# Shaping a nanobody against the protease Prp

A tyrosine sits on a helix of Prp, a ribosomal processing cysteine protease from Oscillospiraceae. Around it lies our site, a mix of hydrophobic and charged side chains on helices, strands and a loop.

Target sequence: MICADFFRNEHDRLVGFRITGHAGYADYGEDVCCASVSSAVMLTANTVTEAFKIKADVAVEENEIILRLENDSSEEGDKLILGLLTHLYFLAEEFSGRIKVTVRDN

Starting nanobody: EVQLQESGGGLVQAGGSLRLSCAASGSIRVIFVMGWYRQAPGKQREVVAVIKSLRPPEYVDSVKGRFTISRDNAKNTVYLQMNSLKPEDTAVYYCNVFSFFLENNEEWGKGTLVTVSS

Computed backbone of the complex, before any changes:
């Protein structure tokens, strides 16, 4: 099961996420759900860091991807992370029981 | 936080039309799902129509082709156009919204009564 945890600050701005489970390159040919999540996460992370040049701490491991914005007041970072949250929410409906999406206080 | 205000209910003759509105007010960043539910006397609340971002609306079979749900994202407002009304459509109609930014992830309106006379 994939767990997608999104973190918000006291001003209800999204400041990061942690994706655990099959959030890497493993098993591309056997798990469309894992590939769909990994693709969306990497697109988001690259858009944050490379397209928008937003400073963020990114950690990528076999079963875990973490992104945290350095500036918790970044409006652009907040909206980009909100896009991923929204996408994974609806993706979780397509893969019933495979993806769990939560929003947590940071 | 978020308050839902329904309007548009009332008494209508069979075959008539009504348009329900539900405006979400308060501090909310995004509403993921908006919908209409109804509860007839002596029955349990049932889903009528649900609208999600970037997806086709979903309807209970008994209202397909007669009811249309629509959404104005700029106003955080959902509508239910009810055509060809039947006495069986008599119920209290409730607005419901889902968002991760709500305390319990959802909020309900107080309901609006629709009465369809034969």
């Amino acid at each position: 099961m994939i767990c997608a945890d999104f973190f918000r600050n006291e001003h209800d701005r999204l400041v990061g996420f942690r994706i655990t489970g099959h959030a890497g390159y493993a098993d591309y040919g056997e798990d469309v759900c894992c590939a769909s999540v990994s693709s969306a996460v990497m697109l988001t992370a690259n858009t944050v860091t490379e397209a928008f040049k937003i400073k963020a701490d990114v950690a990528v491991e076999e079963n875990e991807i973490i992104l945290r914005l350095e500036n918790d007041s970044s409006e652009e970072g907040d909206k980009l992370i909100l896009g991923l949250l929204t996408h994974l929410y609806f993706l979780a409906e397509e893969f019933s029981g495979r993806i769990k999406v939560t929003v947590r206080d940071n | 936080e978020v308050q839902l205000q329904e309007s548009g209910g009332g008494l209508v003759q069979a075959g008539g039309s009504l348009r329900l509105s539900c405006a979400a007010s308060g501090s909310i960043r995004v509403i993921f799902v908006m919908g209409w539910y109804r509860q007839a006397p002596g029955k349990q609340r049932e889903v009528v129509a649900v609208i999600k971002s970037l997806r086709p609306p979903e309807y209970v079979d008994s209202v397909k082709g007669r009811f249309t749900i629509s959404r104005d994202n700029a106003k955080n407002t959902v509508y239910l156009q009810m055509n060809s009304l039947k006495p069986e459509d008599t119920a209290v109609y409730y607005c419901n919204v889902f968002s991760f930014f709500l305390e319990n992830n959802e909020e309900w309106g107080k309901g609006t009564l629709v009465t369809v006379s034969s």

All structures and binding outcomes here are computed predictions, not laboratory measurements. Numbering runs sequentially along each chain, with no antibody scheme. Each trial mutates the nanobody's binding loops (CDRs), starting from the best design so far, and is judged against that design.

## Trial 1

What does F to W at position 101, in CDR3, do?

Prediction: Binding is essentially unchanged, and the mutation is not kept. The binder's F101 packs against target L14, L82 and L85. Tryptophan keeps L82 and L85 but loses L14, so the larger ring seems to offer no advantage.

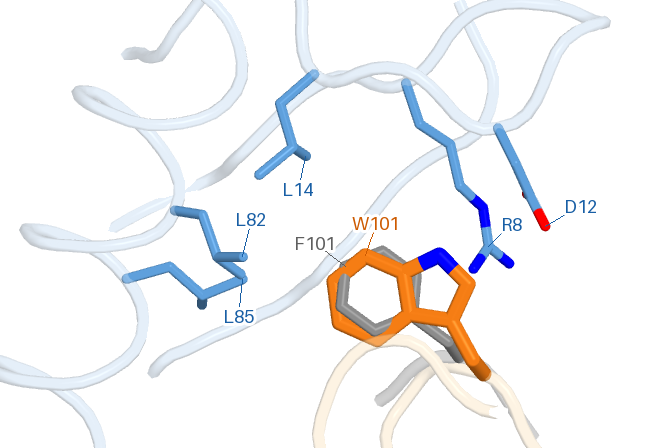
F to W at position 101 near target L14, L82 and L85, with the old side chain gray, the new one orange and target residues blue. Dashes in these pictures mark polar contacts in a single prediction; the text goes by what most predictions agree on, which may be fewer bonds.

## Trial 2

What about F to L at position 100, next door?

Prediction: This is predicted to boost binding, and it is carried forward. Leucine holds on to target Y89 and V101 while giving up L85 and V103, and the binder's F101 now reaches V103. A smaller hydrophobic side chain may let the two neighbors share this surface more comfortably.

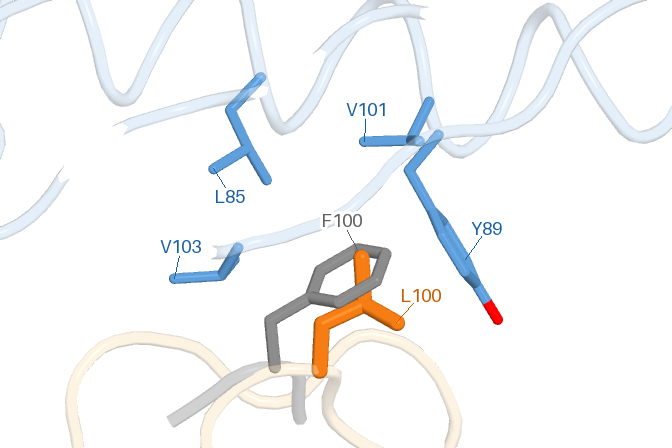
F to L at position 100, with target L85, Y89, V101 and V103.

## Trial 3

Can we combine F to L at position 32 in CDR1, K to R at position 52 in CDR2, and F to L at position 98?

Prediction: The set is predicted to stabilize the complex, and all three mutations stay. Binder L32 loses target L85 but retains T86, Y89 and F90. R52 preserves lysine's packing on F90 and salt bridge to E93, while L98 still rests on Y89. The backbone of binder F101 also gains a hydrogen bond to target R8. Leucines may fit the helix better than bulky rings, but no single mutation can take the credit.

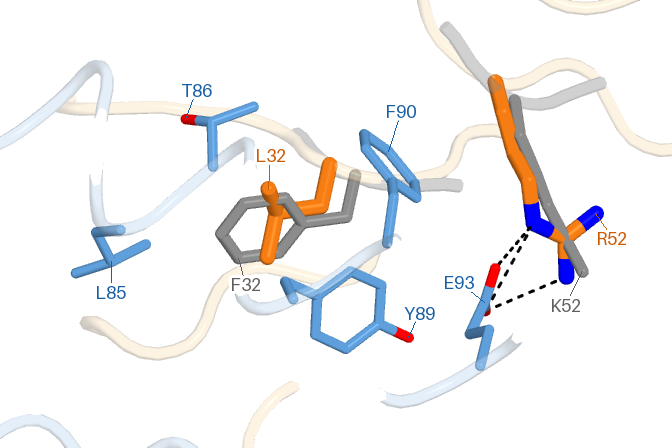
F to L at position 32 and K to R at position 52, with target T86, Y89, F90 and E93.

## Trial 4

How does L to H at position 98, in CDR3, fare?

Prediction: Histidine is predicted to diminish binding, so leucine remains. Binder L98 packs on target Y89, whereas histidine only grazes it. The more polar side chain is probably a poorer partner for the tyrosine ring.

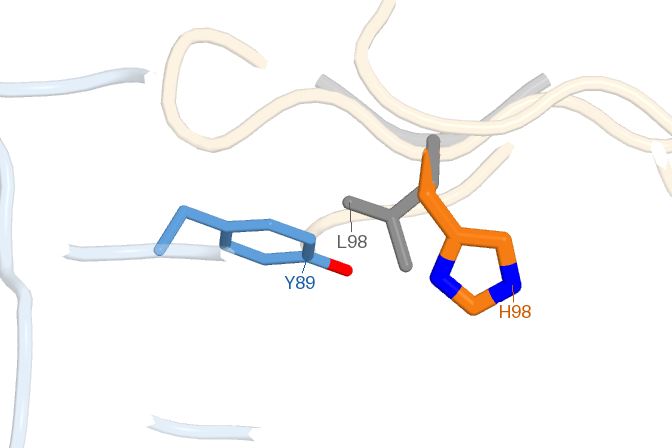
L to H at position 98, with target Y89.

## Trial 5

What follows from L to K at position 32 with R to S at position 55, in CDR2?

Prediction: The pair is predicted to destabilize the complex severely and is discarded. Binder K32 keeps target Y89 and forms a salt bridge with E93, but leaves T86 and F90. Binder R52 loses its packing on F90 and E93. R55 only brushes F90 at this stage, and serine makes no lasting contact. The new salt bridge apparently cannot repay the lost packing, though either mutation may contribute.

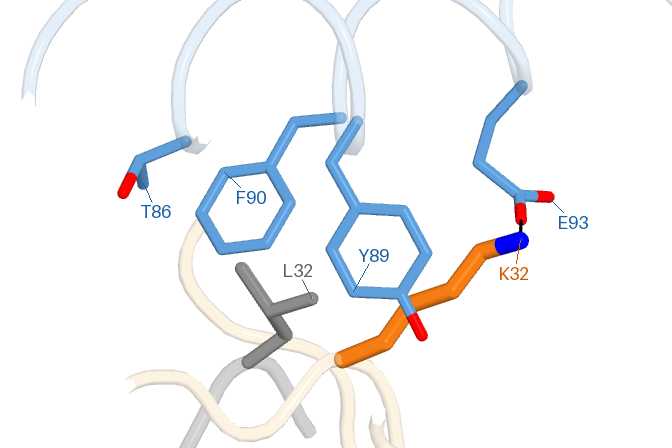
L to K at position 32, with target T86, Y89, F90 and E93.

## Trial 6

What happens with L to M at position 32, R to M at position 55 and F to W at position 101?

Prediction: Together they are predicted to diminish binding, and none is kept. Binder M32 lets go of target T86, and M55 finds no steady partner. W101 hydrogen-bonds to target D12 but loses L14 and the backbone bond to R8. Tryptophan alone is neutral in trial 1, which casts some suspicion on the methionines, although the background has changed.

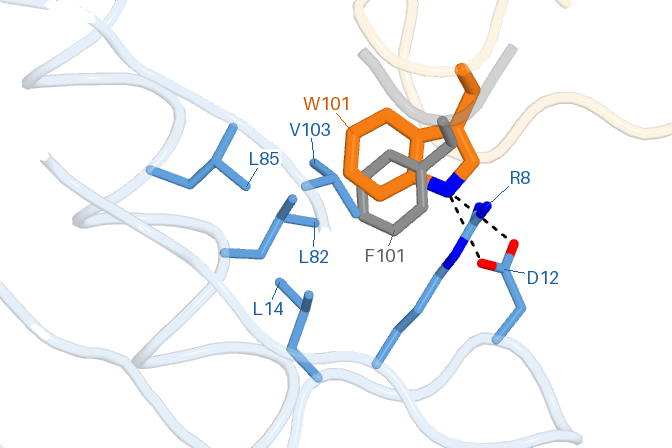
F to W at position 101, with target R8, D12, L14, L82, L85 and V103.

## Trial 7

Where do L to T at position 32, R to K at position 55 and L to D at position 100 take us?

Prediction: They are predicted to diminish binding sharply, and we drop them. No reliable bound arrangement emerges, so the new contacts cannot be read. Plausibly, aspartate is ill suited to the hydrophobic surface at target V101, and threonine covers Y89 and F90 less well than leucine.

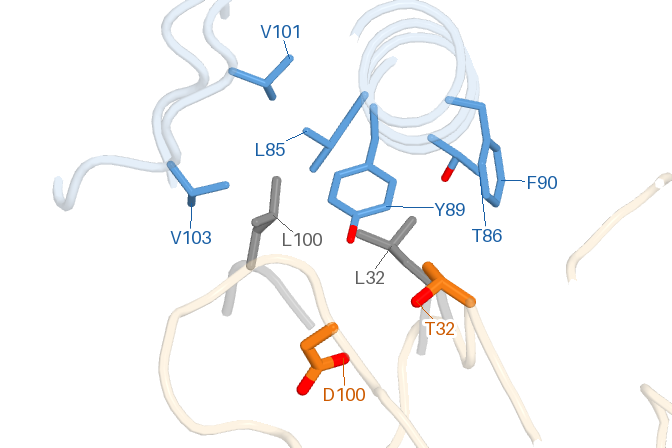
L to T at position 32 and L to D at position 100, with target T86, Y89, F90 and V101.

## Trial 8

What does R to Y at position 29, in CDR1, do?

Prediction: Tyrosine is predicted to destabilize the complex greatly, so arginine stays. Binder R29 forms a salt bridge with target D78, packs on D12 and hydrogen-bonds to its backbone. Tyrosine hydrogen-bonds to D78 and packs on L82, but lacks the charge and abandons D12. Binder F101 also loses target L82 and L85. Arginine's long, charged side chain seems well matched to this acidic corner.

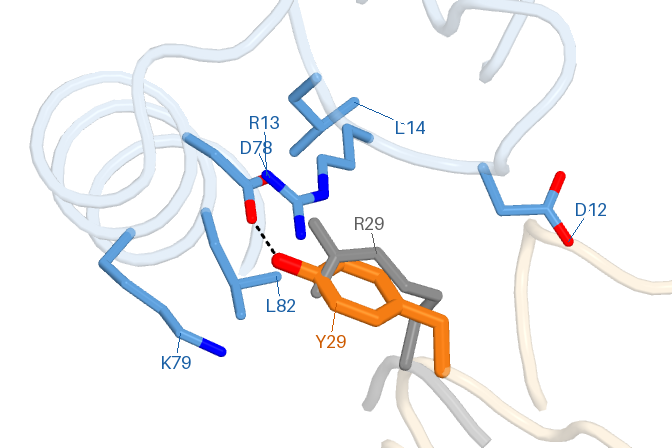
R to Y at position 29, with target D12, D78 and L82.

## Trial 9

And if R to Y at position 29 comes with L to P at position 100?

Prediction: This pair is predicted to diminish binding and is set aside. Binder Y29 again misses target D12 and the salt bridge, though it packs on L14 and L82. P100 trades target V101 for Y89 and V103. The loss is milder than with tyrosine alone, suggesting that proline compensates partly in this background.

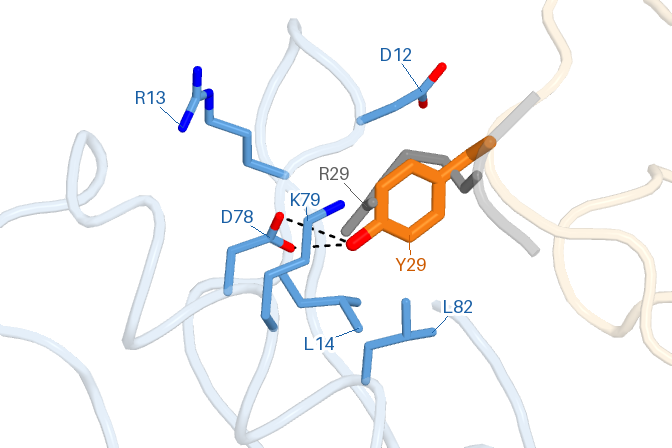
R to Y at position 29, with target D12, L14, D78 and L82.

## Trial 10

What comes of E to P at position 103, in CDR3?

Prediction: Binding stays about level, and the mutation is not adopted. Neither glutamate nor proline makes steady contact with the target here, which probably explains the indifference.

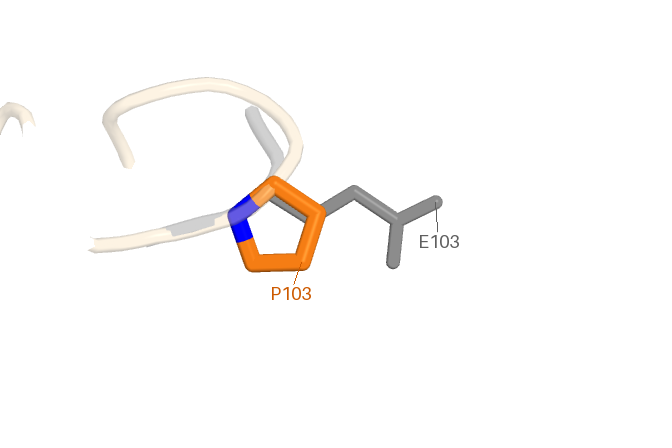
E to P at position 103, with no target residue close enough to draw.

## Trial 11

How do V to G at position 30, in CDR1, and S to P at position 53, in CDR2, behave together?

Prediction: They are predicted to boost binding, giving a new best design so far. Glycine surrenders most of valine's contact with target L82, but proline packs on F90, which serine scarcely reaches. Binder L100 also regains target V103. Proline may stiffen CDR2 against the aromatic ring while glycine lets CDR1 adjust, but their effects are not separated.

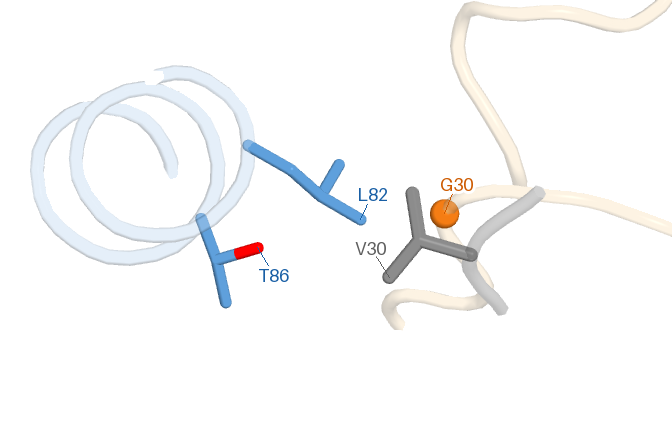
V to G at position 30, with target L82 and T86.

## Trial 12

What if we make R to K at position 29, R to F at position 52 and R to S at position 55?

Prediction: The trio is predicted to destabilize the complex drastically and goes no further. In the best design so far, these arginines form salt bridges with target D78, E93 and E94, respectively. The mutant has no trustworthy bound structure. Losing charge at positions 52 and 55 is a likely cause, and lysine may not reproduce R29's hold on target D12.

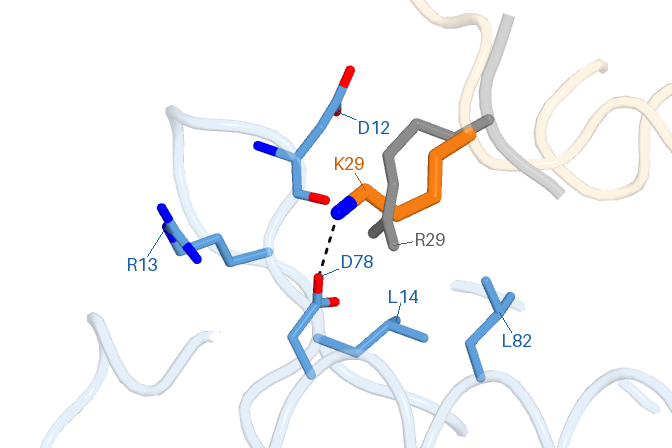
R to K at position 29, with target D12, D78 and L82.

## Trial 13

What is the effect of L to A at position 32?

Prediction: A large loss, as alanine is predicted to diminish binding steeply; leucine is retained. The binder's contacts from this position to target T86, Y89 and F90 vanish. R52 also loses F90, and L98 loses Y89. Binder I31 and V33 pick up contacts with the aromatic patch, apparently without making up for leucine's bulk.

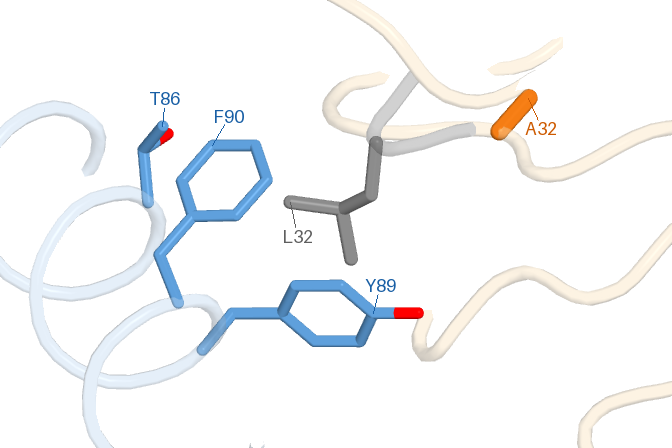
L to A at position 32, with target T86, Y89 and F90.

## Trial 14

What about R to Q at position 29, L to E at position 98 and F to L at position 101?

Prediction: This set is predicted to destabilize the complex strongly and is left behind. Binder Q29 loses target D12 and D78, merely skimming K79 and L82. E98 replaces packing on Y89 with a hydrogen bond. L101 keeps target V103 and the backbone bond to R8, but loses L14, L82 and L85. Each change could plausibly share the blame.

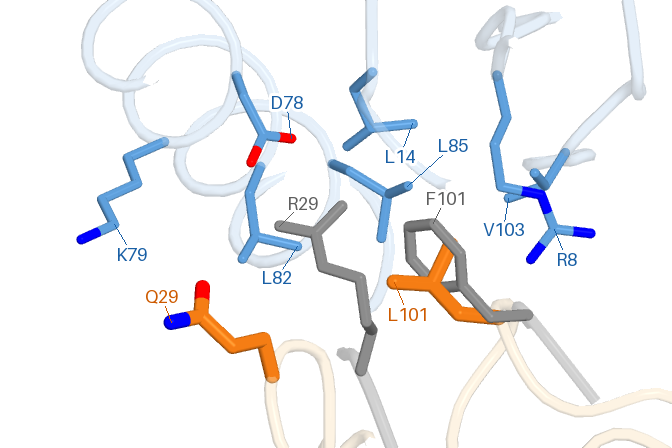
F to L at position 101 and R to Q at position 29, with target R8, L14, D78, L82 and L85.

## Trial 15

How do R to K at position 52, P to S at position 53 and N to G at position 105, in CDR3, compare?

Prediction: The combination is predicted to diminish binding and is not kept. Binder K52 and S53 still pack on target F90, the salt bridge to E93 survives, and position 105 has no steady contact either way. The contacts do not explain the decline.

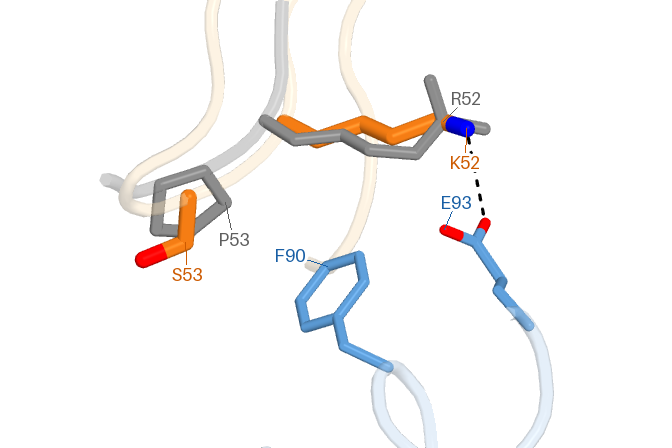
R to K at position 52 and P to S at position 53, with target F90 and E93.

## Trial 16

What does R to K at position 52 do alongside P to R at position 53?

Prediction: These mutations are predicted to destabilize the complex, so the best design so far stands. Both new residues pack on target F90, and K52 still pairs with E93, leaving the loss unexplained by contacts. As in trial 15, arginine 52 and proline 53 are removed together, so either or both may matter.

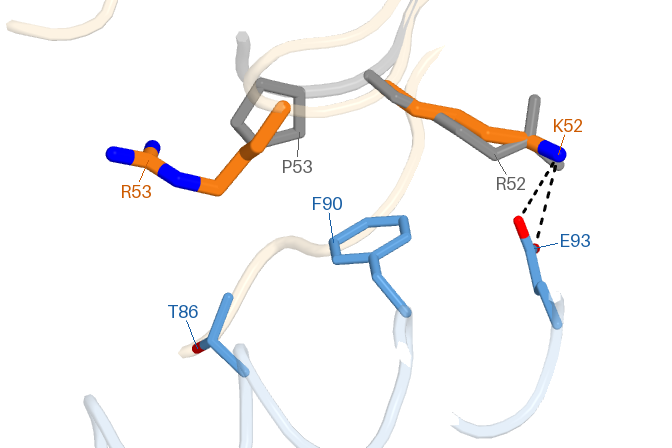
R to K at position 52 and P to R at position 53, with target T86, F90 and E93.

## The resulting design

The overall best comes from trial 11. It carries G30, L32, R52, P53, L98 and L100, and is predicted to bind far better than the starting nanobody, with a confidently modelled interface.

Final sequence: EVQLQESGGGLVQAGGSLRLSCAASGSIRGILVMGWYRQAPGKQREVVAVIRPLRPPEYVDSVKGRFTISRDNAKNTVYLQMNSLKPEDTAVYYCNVLSLFLENNEEWGKGTLVTVSS

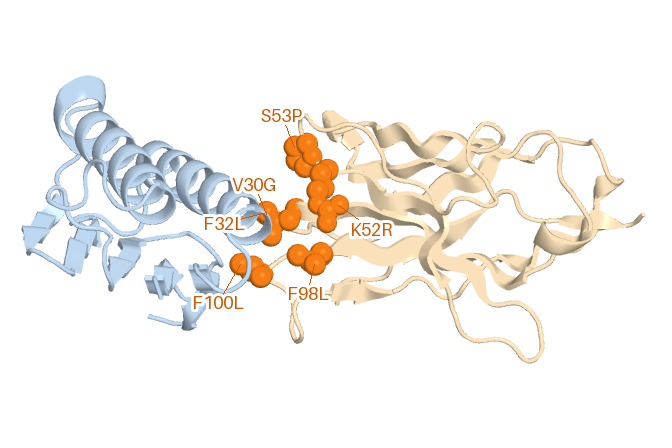
The final complex, with the target pale blue, the binder pale orange and side chains that differ from the start as orange spheres.

## What this target wants

The predictions favor a hydrophobic center with positive charges around it. On the binder, leucine suits position 32 against target T86, Y89 and F90, position 98 against Y89, and position 100 against V101 and V103. An aromatic side chain at 101 covers target L82 and L85, with phenylalanine also reaching L14. Proline at 53 lies against F90, its benefit seen only together with glycine at 30.

Among the charges, arginine 29 has the clearest support, engaging target D12 and D78. Arginines 52 and 55 meet E93 and E94, though neither is tested alone.

The predictions argue against shrinking position 32 to alanine, replacing arginine 29, or putting polar or charged side chains at 32, 98 and 100. In these models, a new hydrogen bond or salt bridge is no guarantee of a gain when packing is lost to make it.